# Reshaping a nanobody against enterobactin synthase component D

The surface this nanobody covers is mostly helical, with some adjoining loop, and mixes aliphatic and aromatic side chains with polar and charged ones. It belongs to enterobactin synthase component D from Pseudoduganella namucuonensis. Every structure and outcome here is computed, with nothing measured at the bench.

Target sequence: MDDSLASNIADTIIDQHERQLLAGPWRFSQGLSLVFSAKESFFKAAFPLVKRYFDFDGVRMVDIDYAAKRFSLRVAEPLAPELPRGRILTGSFQYDEKSVFTVLAQRPSLS

Starting nanobody: EVQLVESGGGLVQAGGSLRLSCVASGITFPFYFAAWYRQPPGNERDWVATIMFGSAYYADSVKGRFTVSRDNAKNTLYLQMNSLEPEDTATYYCWDKRFKIWGQGTLVTVSS

The predicted pose of the binder on its target:
Amino acid sequence: MDDSLASNIADTIIDQHERQLLAGPWRFSQGLSLVFSAKESFFKAAFPLVKRYFDFDGVRMVDIDYAAKRFSLRVAEPLAPELPRGRILTGSFQYDEKSVFTVLAQRPSLS
Amino acid sequence: EVQLVESGGGLVQAGGSLRLSCVASGITFPFYFAAWYRQPPGNERDWVATIMFGSAYYADSVKGRFTVSRDNAKNTLYLQMNSLEPEDTATYYCWDKRFKIWGQGTLVTVSS
């Protein structure tokens, strides 16, 4: 994600708490790409359960471990019986100079 | 000064196709987070499709028949509607999440 695009869309993707998580070793645009990719991975996995529109406000990044290349998301609103508010989902990431890739550690339908 | 304008609606027979367009003006980077909704006569506005950066998601009633896409160069969001059914009759609206604005709507009527 280039810097101009990142600055224009950041507030649609992250809140102030998540922005503080991105004050780590990465450039802001890389950090934003990580949060976006993680939320998209969640959305893709969760949509078959929810079957209605929900946006990035439905889940929040709460931890990033850059050394282990792992992250944690918290469900921010009740989305489905399997996805109550407060449920933590974890995942891992990979990256190169241009891109960040994420996967969830397990499917949202499993406890 | 920010506007979304839908077009491409009209009367079509069941089984037909239409492509709706939504043109944005007065904003940069439109339609990275955007949706189509529809309002059937006498009913509430229903979600149809969403585009989220590079991924698309659809309501069950339109999956496999409708396709949402974005053309960044033209600041345009599209909804390709195939295999139209009479229950697809509605006023169709586009929505941009960044600016929280709706278009004026375009009417689609599907006759049997």

Numbering is sequential along each chain, with no antibody scheme. Substitutions are always in the binder, and each mutant is compared with the template, the best design so far.

## 1. S55V and Y57L

Put simply, S55V with Y57L is predicted to make this binder stick less tightly. Both sit in CDR2. Valine touches target E40 but cannot hydrogen-bond to it as serine does. Leucine keeps target F47 but loses F43 and K44. Either loss could matter, and the template stays.

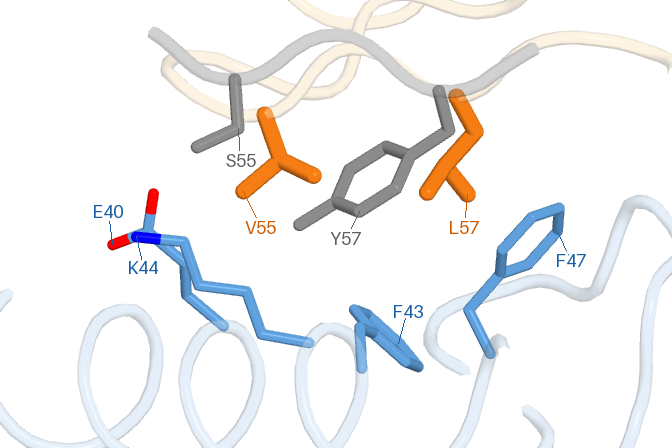
Y57L and S55V near target E40, F43, K44 and F47, with old side chains gray, new ones orange and target residues blue. In every panel, a dashed line is a polar contact in that particular model; only those that persist from model to model count as bonds in the text.

## 2. F29Q, F33M and Y57F

The F29Q, F33M, Y57F mutant is predicted to bind worse and is dropped. In CDR1, Q29 trades packing on target S4, L5 and N8 for a hydrogen bond to N8. M33 keeps target T12 and F56 but loses I9, I13 and F36. Binder F57 preserves tyrosine's contacts, so suspicion leans toward CDR1.

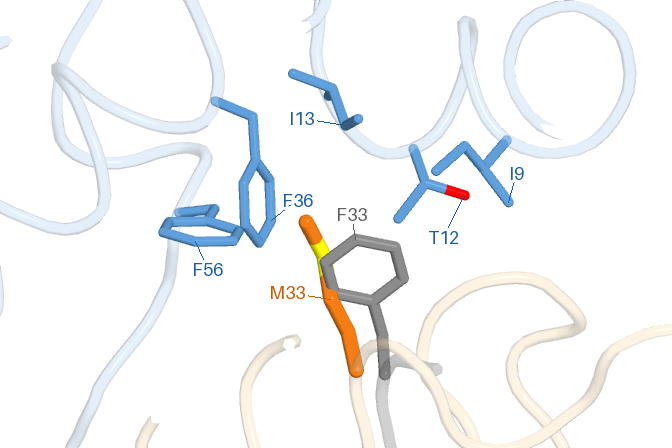
F33M beside target I9, T12, I13, F36 and F56.

## 3. F53L and R98K

With F53L and R98K, predicted recognition of the target improves, and this mutant becomes the template. L53 in CDR2 keeps only target F36, releasing L5 and I9. K98 in CDR3 retains the hydrogen bond to target N8's backbone but packs less widely. Binder Y32 now reaches target I9, and Y57 bonds to target E40, so smaller side chains may let their neighbors settle.

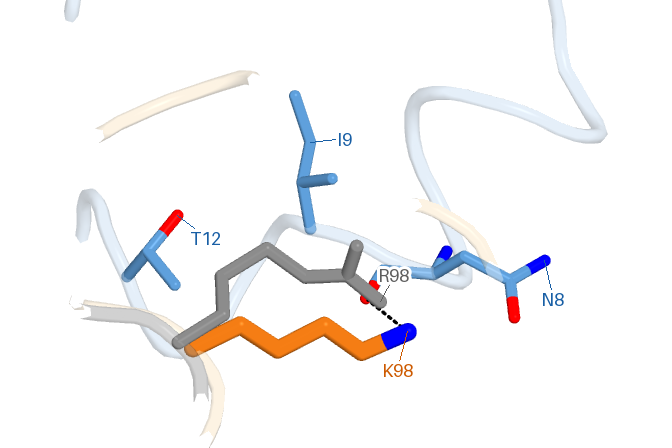
R98K beside target N8, I9 and T12.

## 4. F29Y and M52R

F29Y with M52R leaves predicted affinity about as it is. Y29's hydroxyl adds a hydrogen bond to target S4. R52 in CDR2 leaves target F36, but forms a salt bridge with E40 and bonds to F54's backbone. Binder S55 loses its own bond to target E40, perhaps offsetting the gains. The template stays.

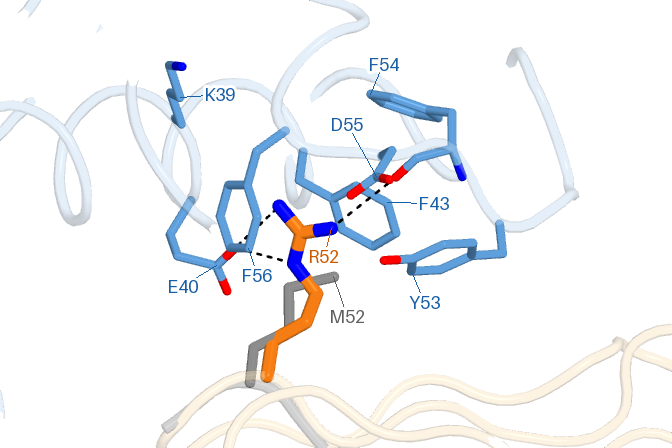
M52R among target K39, E40, F43, Y53, F54, D55 and F56.

## 5. Y32L and T50F

After Y32L and T50F, predicted affinity is reduced. L32 in CDR1 only grazes target L5 and I9, where tyrosine packs. F50 in CDR2 meets target Y53 as threonine does, adding bulk without a new partner. Binder Y57 and K97 lose hydrogen bonds too, and neither substitution is kept.

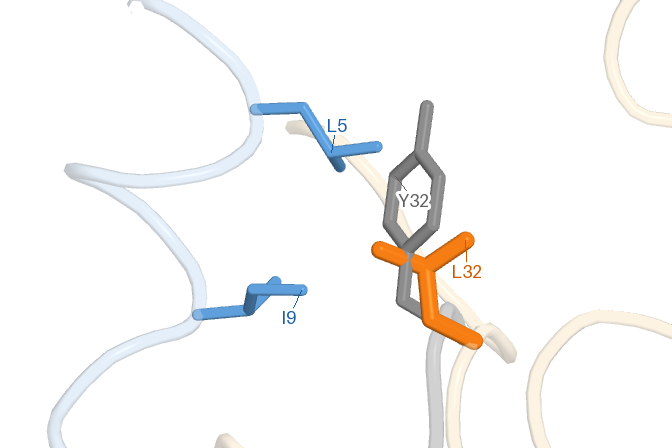
Y32L beside target L5 and I9.

## 6. L53F, Y57H and Y58F

Together, L53F, Y57H and Y58F compromise predicted affinity. Binder F53 spreads over target M1, L5, I9 and F36, while the shorter H57 loses target E40 and K44. Position 58 hardly reaches target F47 with either ring. Wider packing at 53 does not rescue this mutant, so it is set aside.

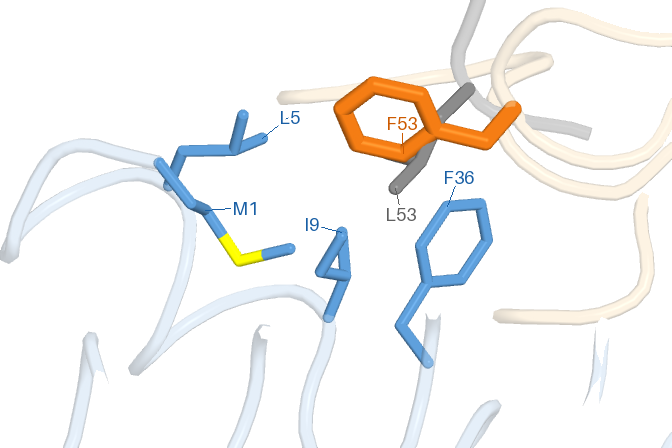
L53F beside target M1, L5, I9 and F36.

## 7. Y57K

Y57K alone is expected to loosen the binder's hold. Lysine forms a salt bridge with target E40 and keeps F43, but loses K44. Its positive charge may sit poorly near that target lysine, and an exposed salt bridge often repays little. Tyrosine stays.

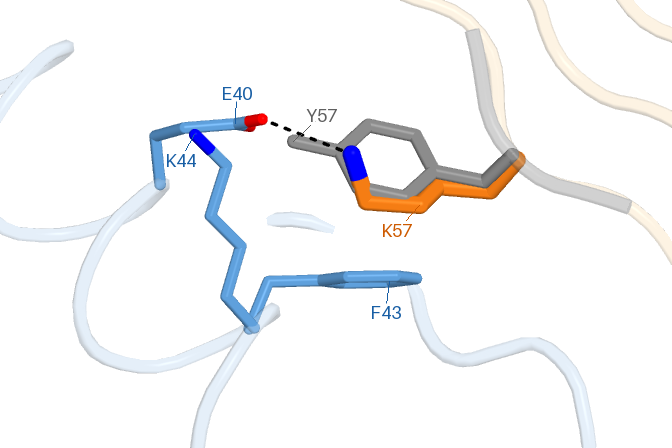
Y57K beside target E40, F43 and K44.

## 8. F29N, G54S and F99Y

The F29N, G54S, F99Y mutant binds worse in the prediction and is discarded. N29 still packs on target L5 and N8, and adds a hydrogen bond to N8. Binder positions 54 and 99 have no stable contact before or after. Binder Y32 loses target I9 and K97 loses its bond to target T12, but no single cause stands out.

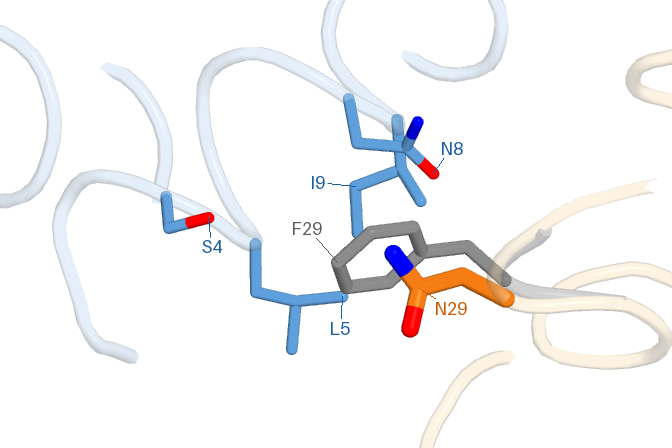
F29N beside target S4, L5, N8 and I9.

## 9. L53M and K97Y

With L53M and K97Y, modelled recognition is poorer than the template's. M53 adds target I9 to F36. In CDR3, Y97 packs on target Y53 and D55 but forfeits lysine's salt bridge to D55 and hydrogen bond to T12's backbone. Binder K100 takes over the salt bridge, perhaps an inadequate replacement. Neither substitution carries forward.

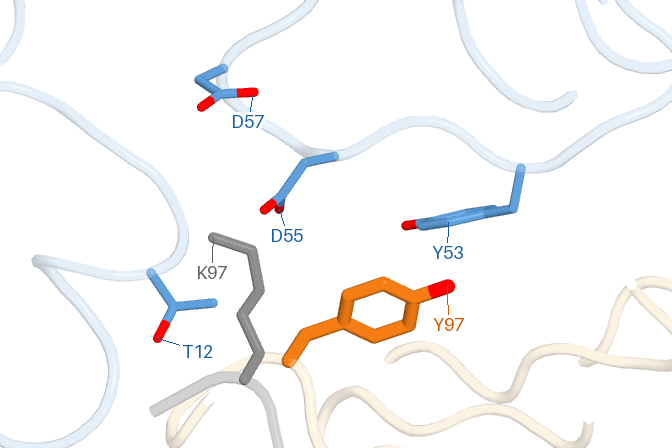
K97Y among target T12, Y53, D55 and D57.

## 10. F29Y, M52R and S55N

Combining F29Y, M52R and S55N improves predicted affinity, giving a new template. Y29 bonds to target S4, while R52 pairs with target E40 and packs on F43, Y53 and F56. Only S55N separates this from mutant 4, so it makes the difference in this background. Asparagine holds the bond to target E40 that serine loses there, plausibly through its longer reach.

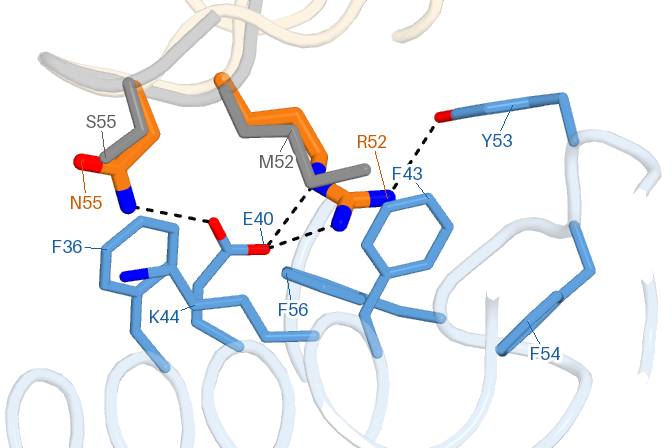
M52R and S55N among target F36, E40, F43, K44, Y53, F54 and F56.

## 11. F33Y

F33Y leaves predicted affinity essentially unchanged. Tyrosine gains hydrogen bonds to target Y53 and the backbone of F56, but gives up packing on I9 and I13. The polar gain and nonpolar loss may cancel, and the template stands.

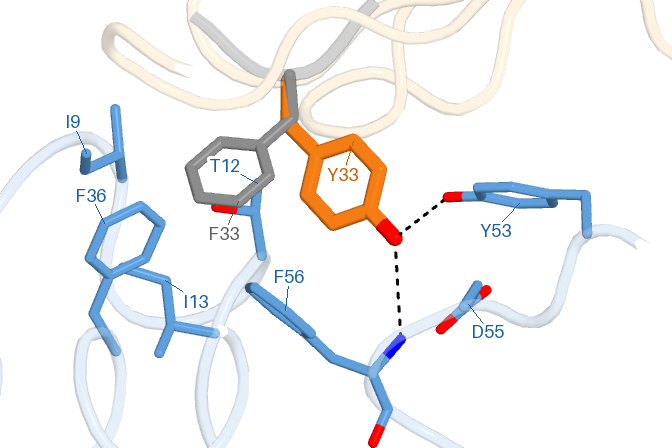
F33Y among target I9, T12, I13, F36, Y53, D55 and F56.

## 12. P30S and N55S

The P30S and N55S pair weakens predicted binding and is not kept. S55 only brushes target E40 and K44, losing asparagine's hydrogen bond. Position 30 makes no lasting contact either way, yet neighboring Y29 loses target S4, L5 and N8. Proline may be holding CDR1 in shape.

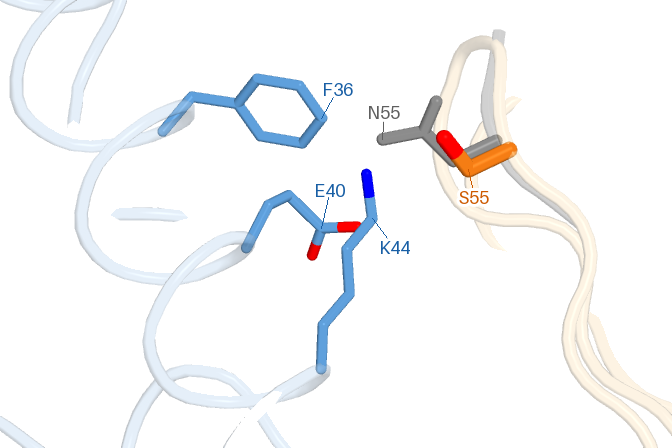
N55S near target F36, E40 and K44.

## 13. Y29L, F33G and Y57A

Put simply, Y29L, F33G and Y57A together are predicted to make binding far weaker. No reliable placement emerges, so the new contacts are unknown. The lost rings cover target L5 and N8 (binder 29), I9 through F56's neighborhood (33), and F43 and K44 (57). Stripping them together probably removes too much support, and the template stays.

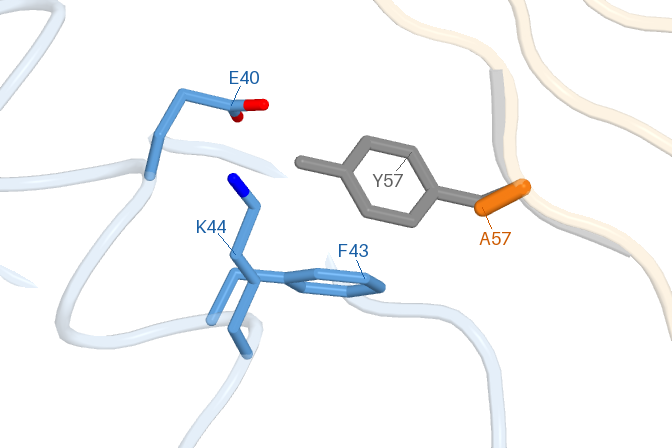
Y57A near target E40, F43 and K44, with the mutant laid onto the template's pose.

## 14. N55W and K98N

The N55W, K98N mutant is dropped, with poorer predicted binding. W55 packs on target F36, E40 and K44 but loses the hydrogen bond to E40. N98 keeps the bond to target N8's backbone and adds contacts with I9 and T12. The lost bond to the acid is a plausible, unproven cause.

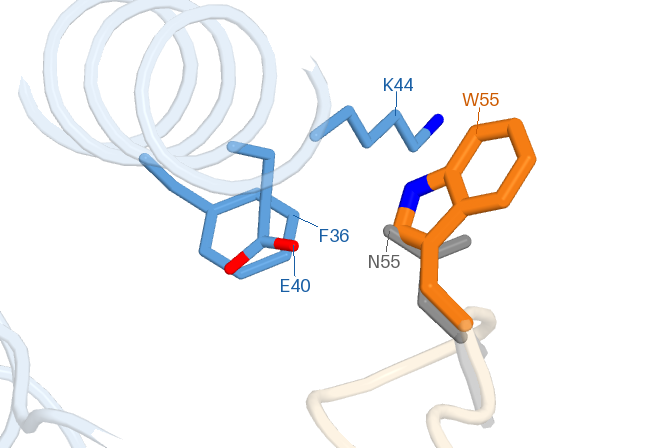
N55W beside target F36, E40 and K44.

## 15. Y32E

In the Y32E mutant, predicted recognition matches the template's. Glutamate packs on target I9, whereas tyrosine rests on L5. The ring seems dispensable here, but with no gain, Y32 stays.

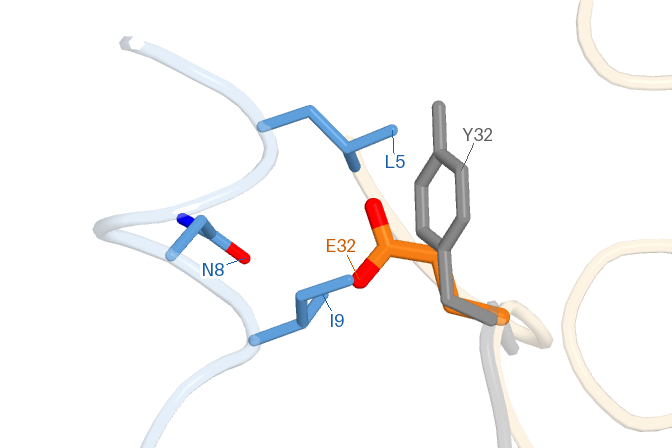
Y32E beside target L5, N8 and I9.

## 16. Y57A

Y57A on its own weakens predicted affinity. Alanine still touches target F43 but loses the hydrogen bond to E40 and the packing on E40 and K44. Tyrosine is retained. The drop is milder than in mutant 13, suggesting that the CDR1 substitutions contribute there.

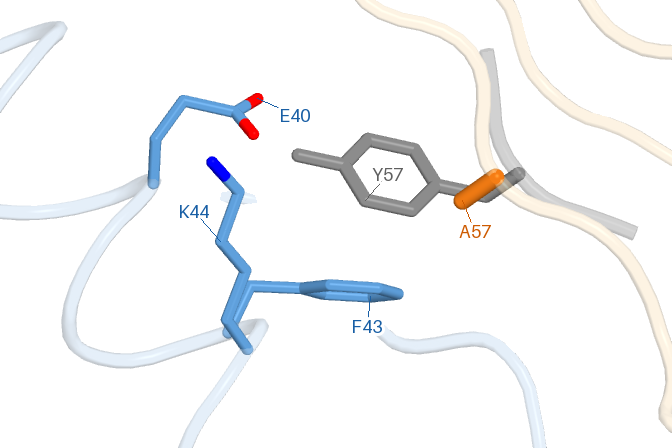
Y57A beside target E40, F43 and K44.

## 17. Y57D

After Y57D, predicted affinity is about the same, and the template stays. Aspartate keeps target F43, loses tyrosine's other contacts and puts a like charge near E40. Binder K97 gains a salt bridge to target D57, and target K44 might ease the repulsion, but the contacts do not really explain why aspartate is tolerated when alanine is not.

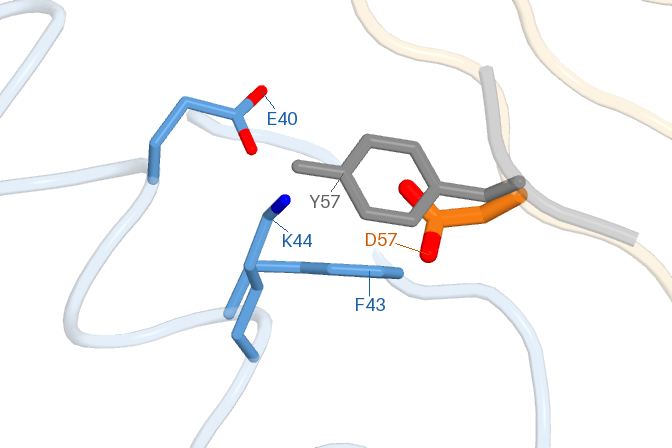
Y57D beside target E40, F43 and K44.

## 18. F33V

F33V boosts predicted affinity and enters the template. Valine keeps target T12 and F56 while releasing I9 and I13, and binder K98 loses its bond to target N8's backbone. A compact, branched side chain may fit more comfortably, though the contacts alone do not account for the gain.

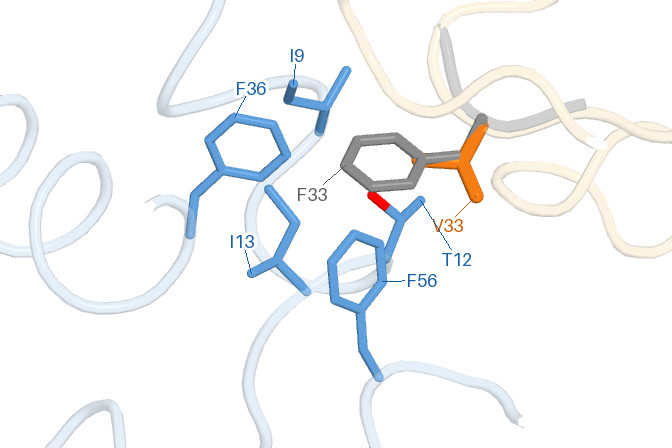
F33V beside target I9, T12, I13, F36 and F56.

## 19. T28S and T50F

T28S with T50F is predicted to make the binder stick much less tightly, and both are rejected. Position 28 in CDR1 only skims target N8 with either residue. F50 still meets target Y53, and other contacts shift too modestly to explain the drop. T50F also appears in mutant 5, hinting at crowding, but it is never tested alone.

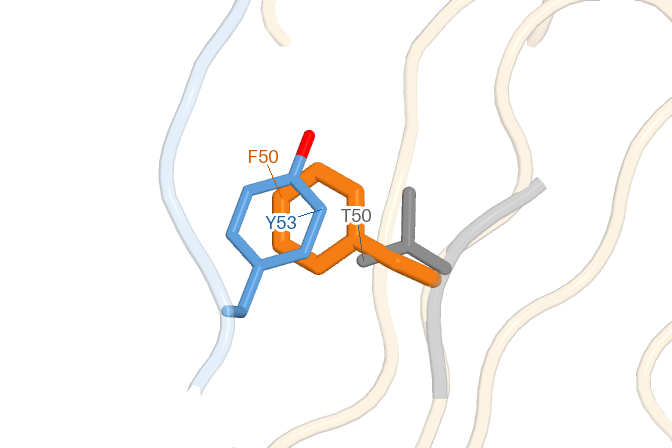
T50F beside target Y53.

## What this target wants from a binder

The best design is mutant 18, which carries F29Y, F33V, M52R, F53L, S55N and R98K. It is predicted to bind far better than the starting nanobody, with a confidently modelled interface.

Final nanobody: EVQLVESGGGLVQAGGSLRLSCVASGITYPFYVAAWYRQPPGNERDWVATIRLGNAYYADSVKGRFTVSRDNAKNTLYLQMNSLEPEDTATYYCWDKKFKIWGQGTLVTVSS

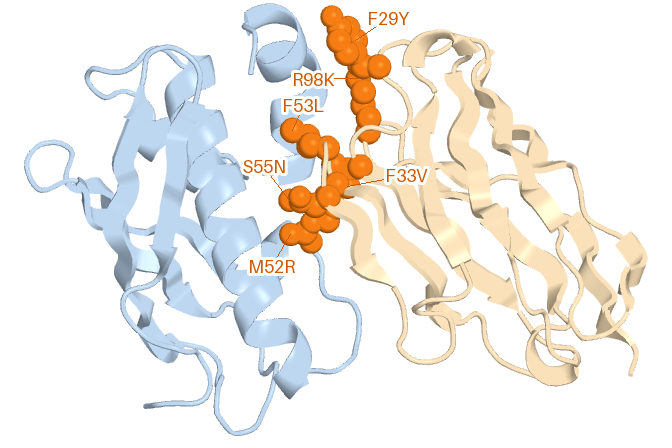
The final complex, with the target pale blue, the binder pale orange and side chains that differ from the start as orange spheres.

The predictions favor a polar group of binder R52, N55 and Y57 around target E40, with R52 and Y57 also lying against target F43. At 55, asparagine does better than serine alongside R52. At 57, aspartate is tolerated, but lysine and alanine are disfavored.

Along the target's first helix, they favor tyrosine at binder 29 and moderate bulk nearby: V33 against target T12 and F56, and L53 against target I9 and F36. Binder K97 pairs with target D55, K98 bonds to target N8, and framework W47 and CDR2 T50 rest on target Y53. Of these, only V33's benefit is shown by a single substitution.

On the evidence of combined mutants, the predictions argue against phenylalanine at 50, nonpolar residues at 55, replacing P30 or K97, and stripping several aromatics at once. Extra contacts alone are a poor guide to predicted affinity on this surface.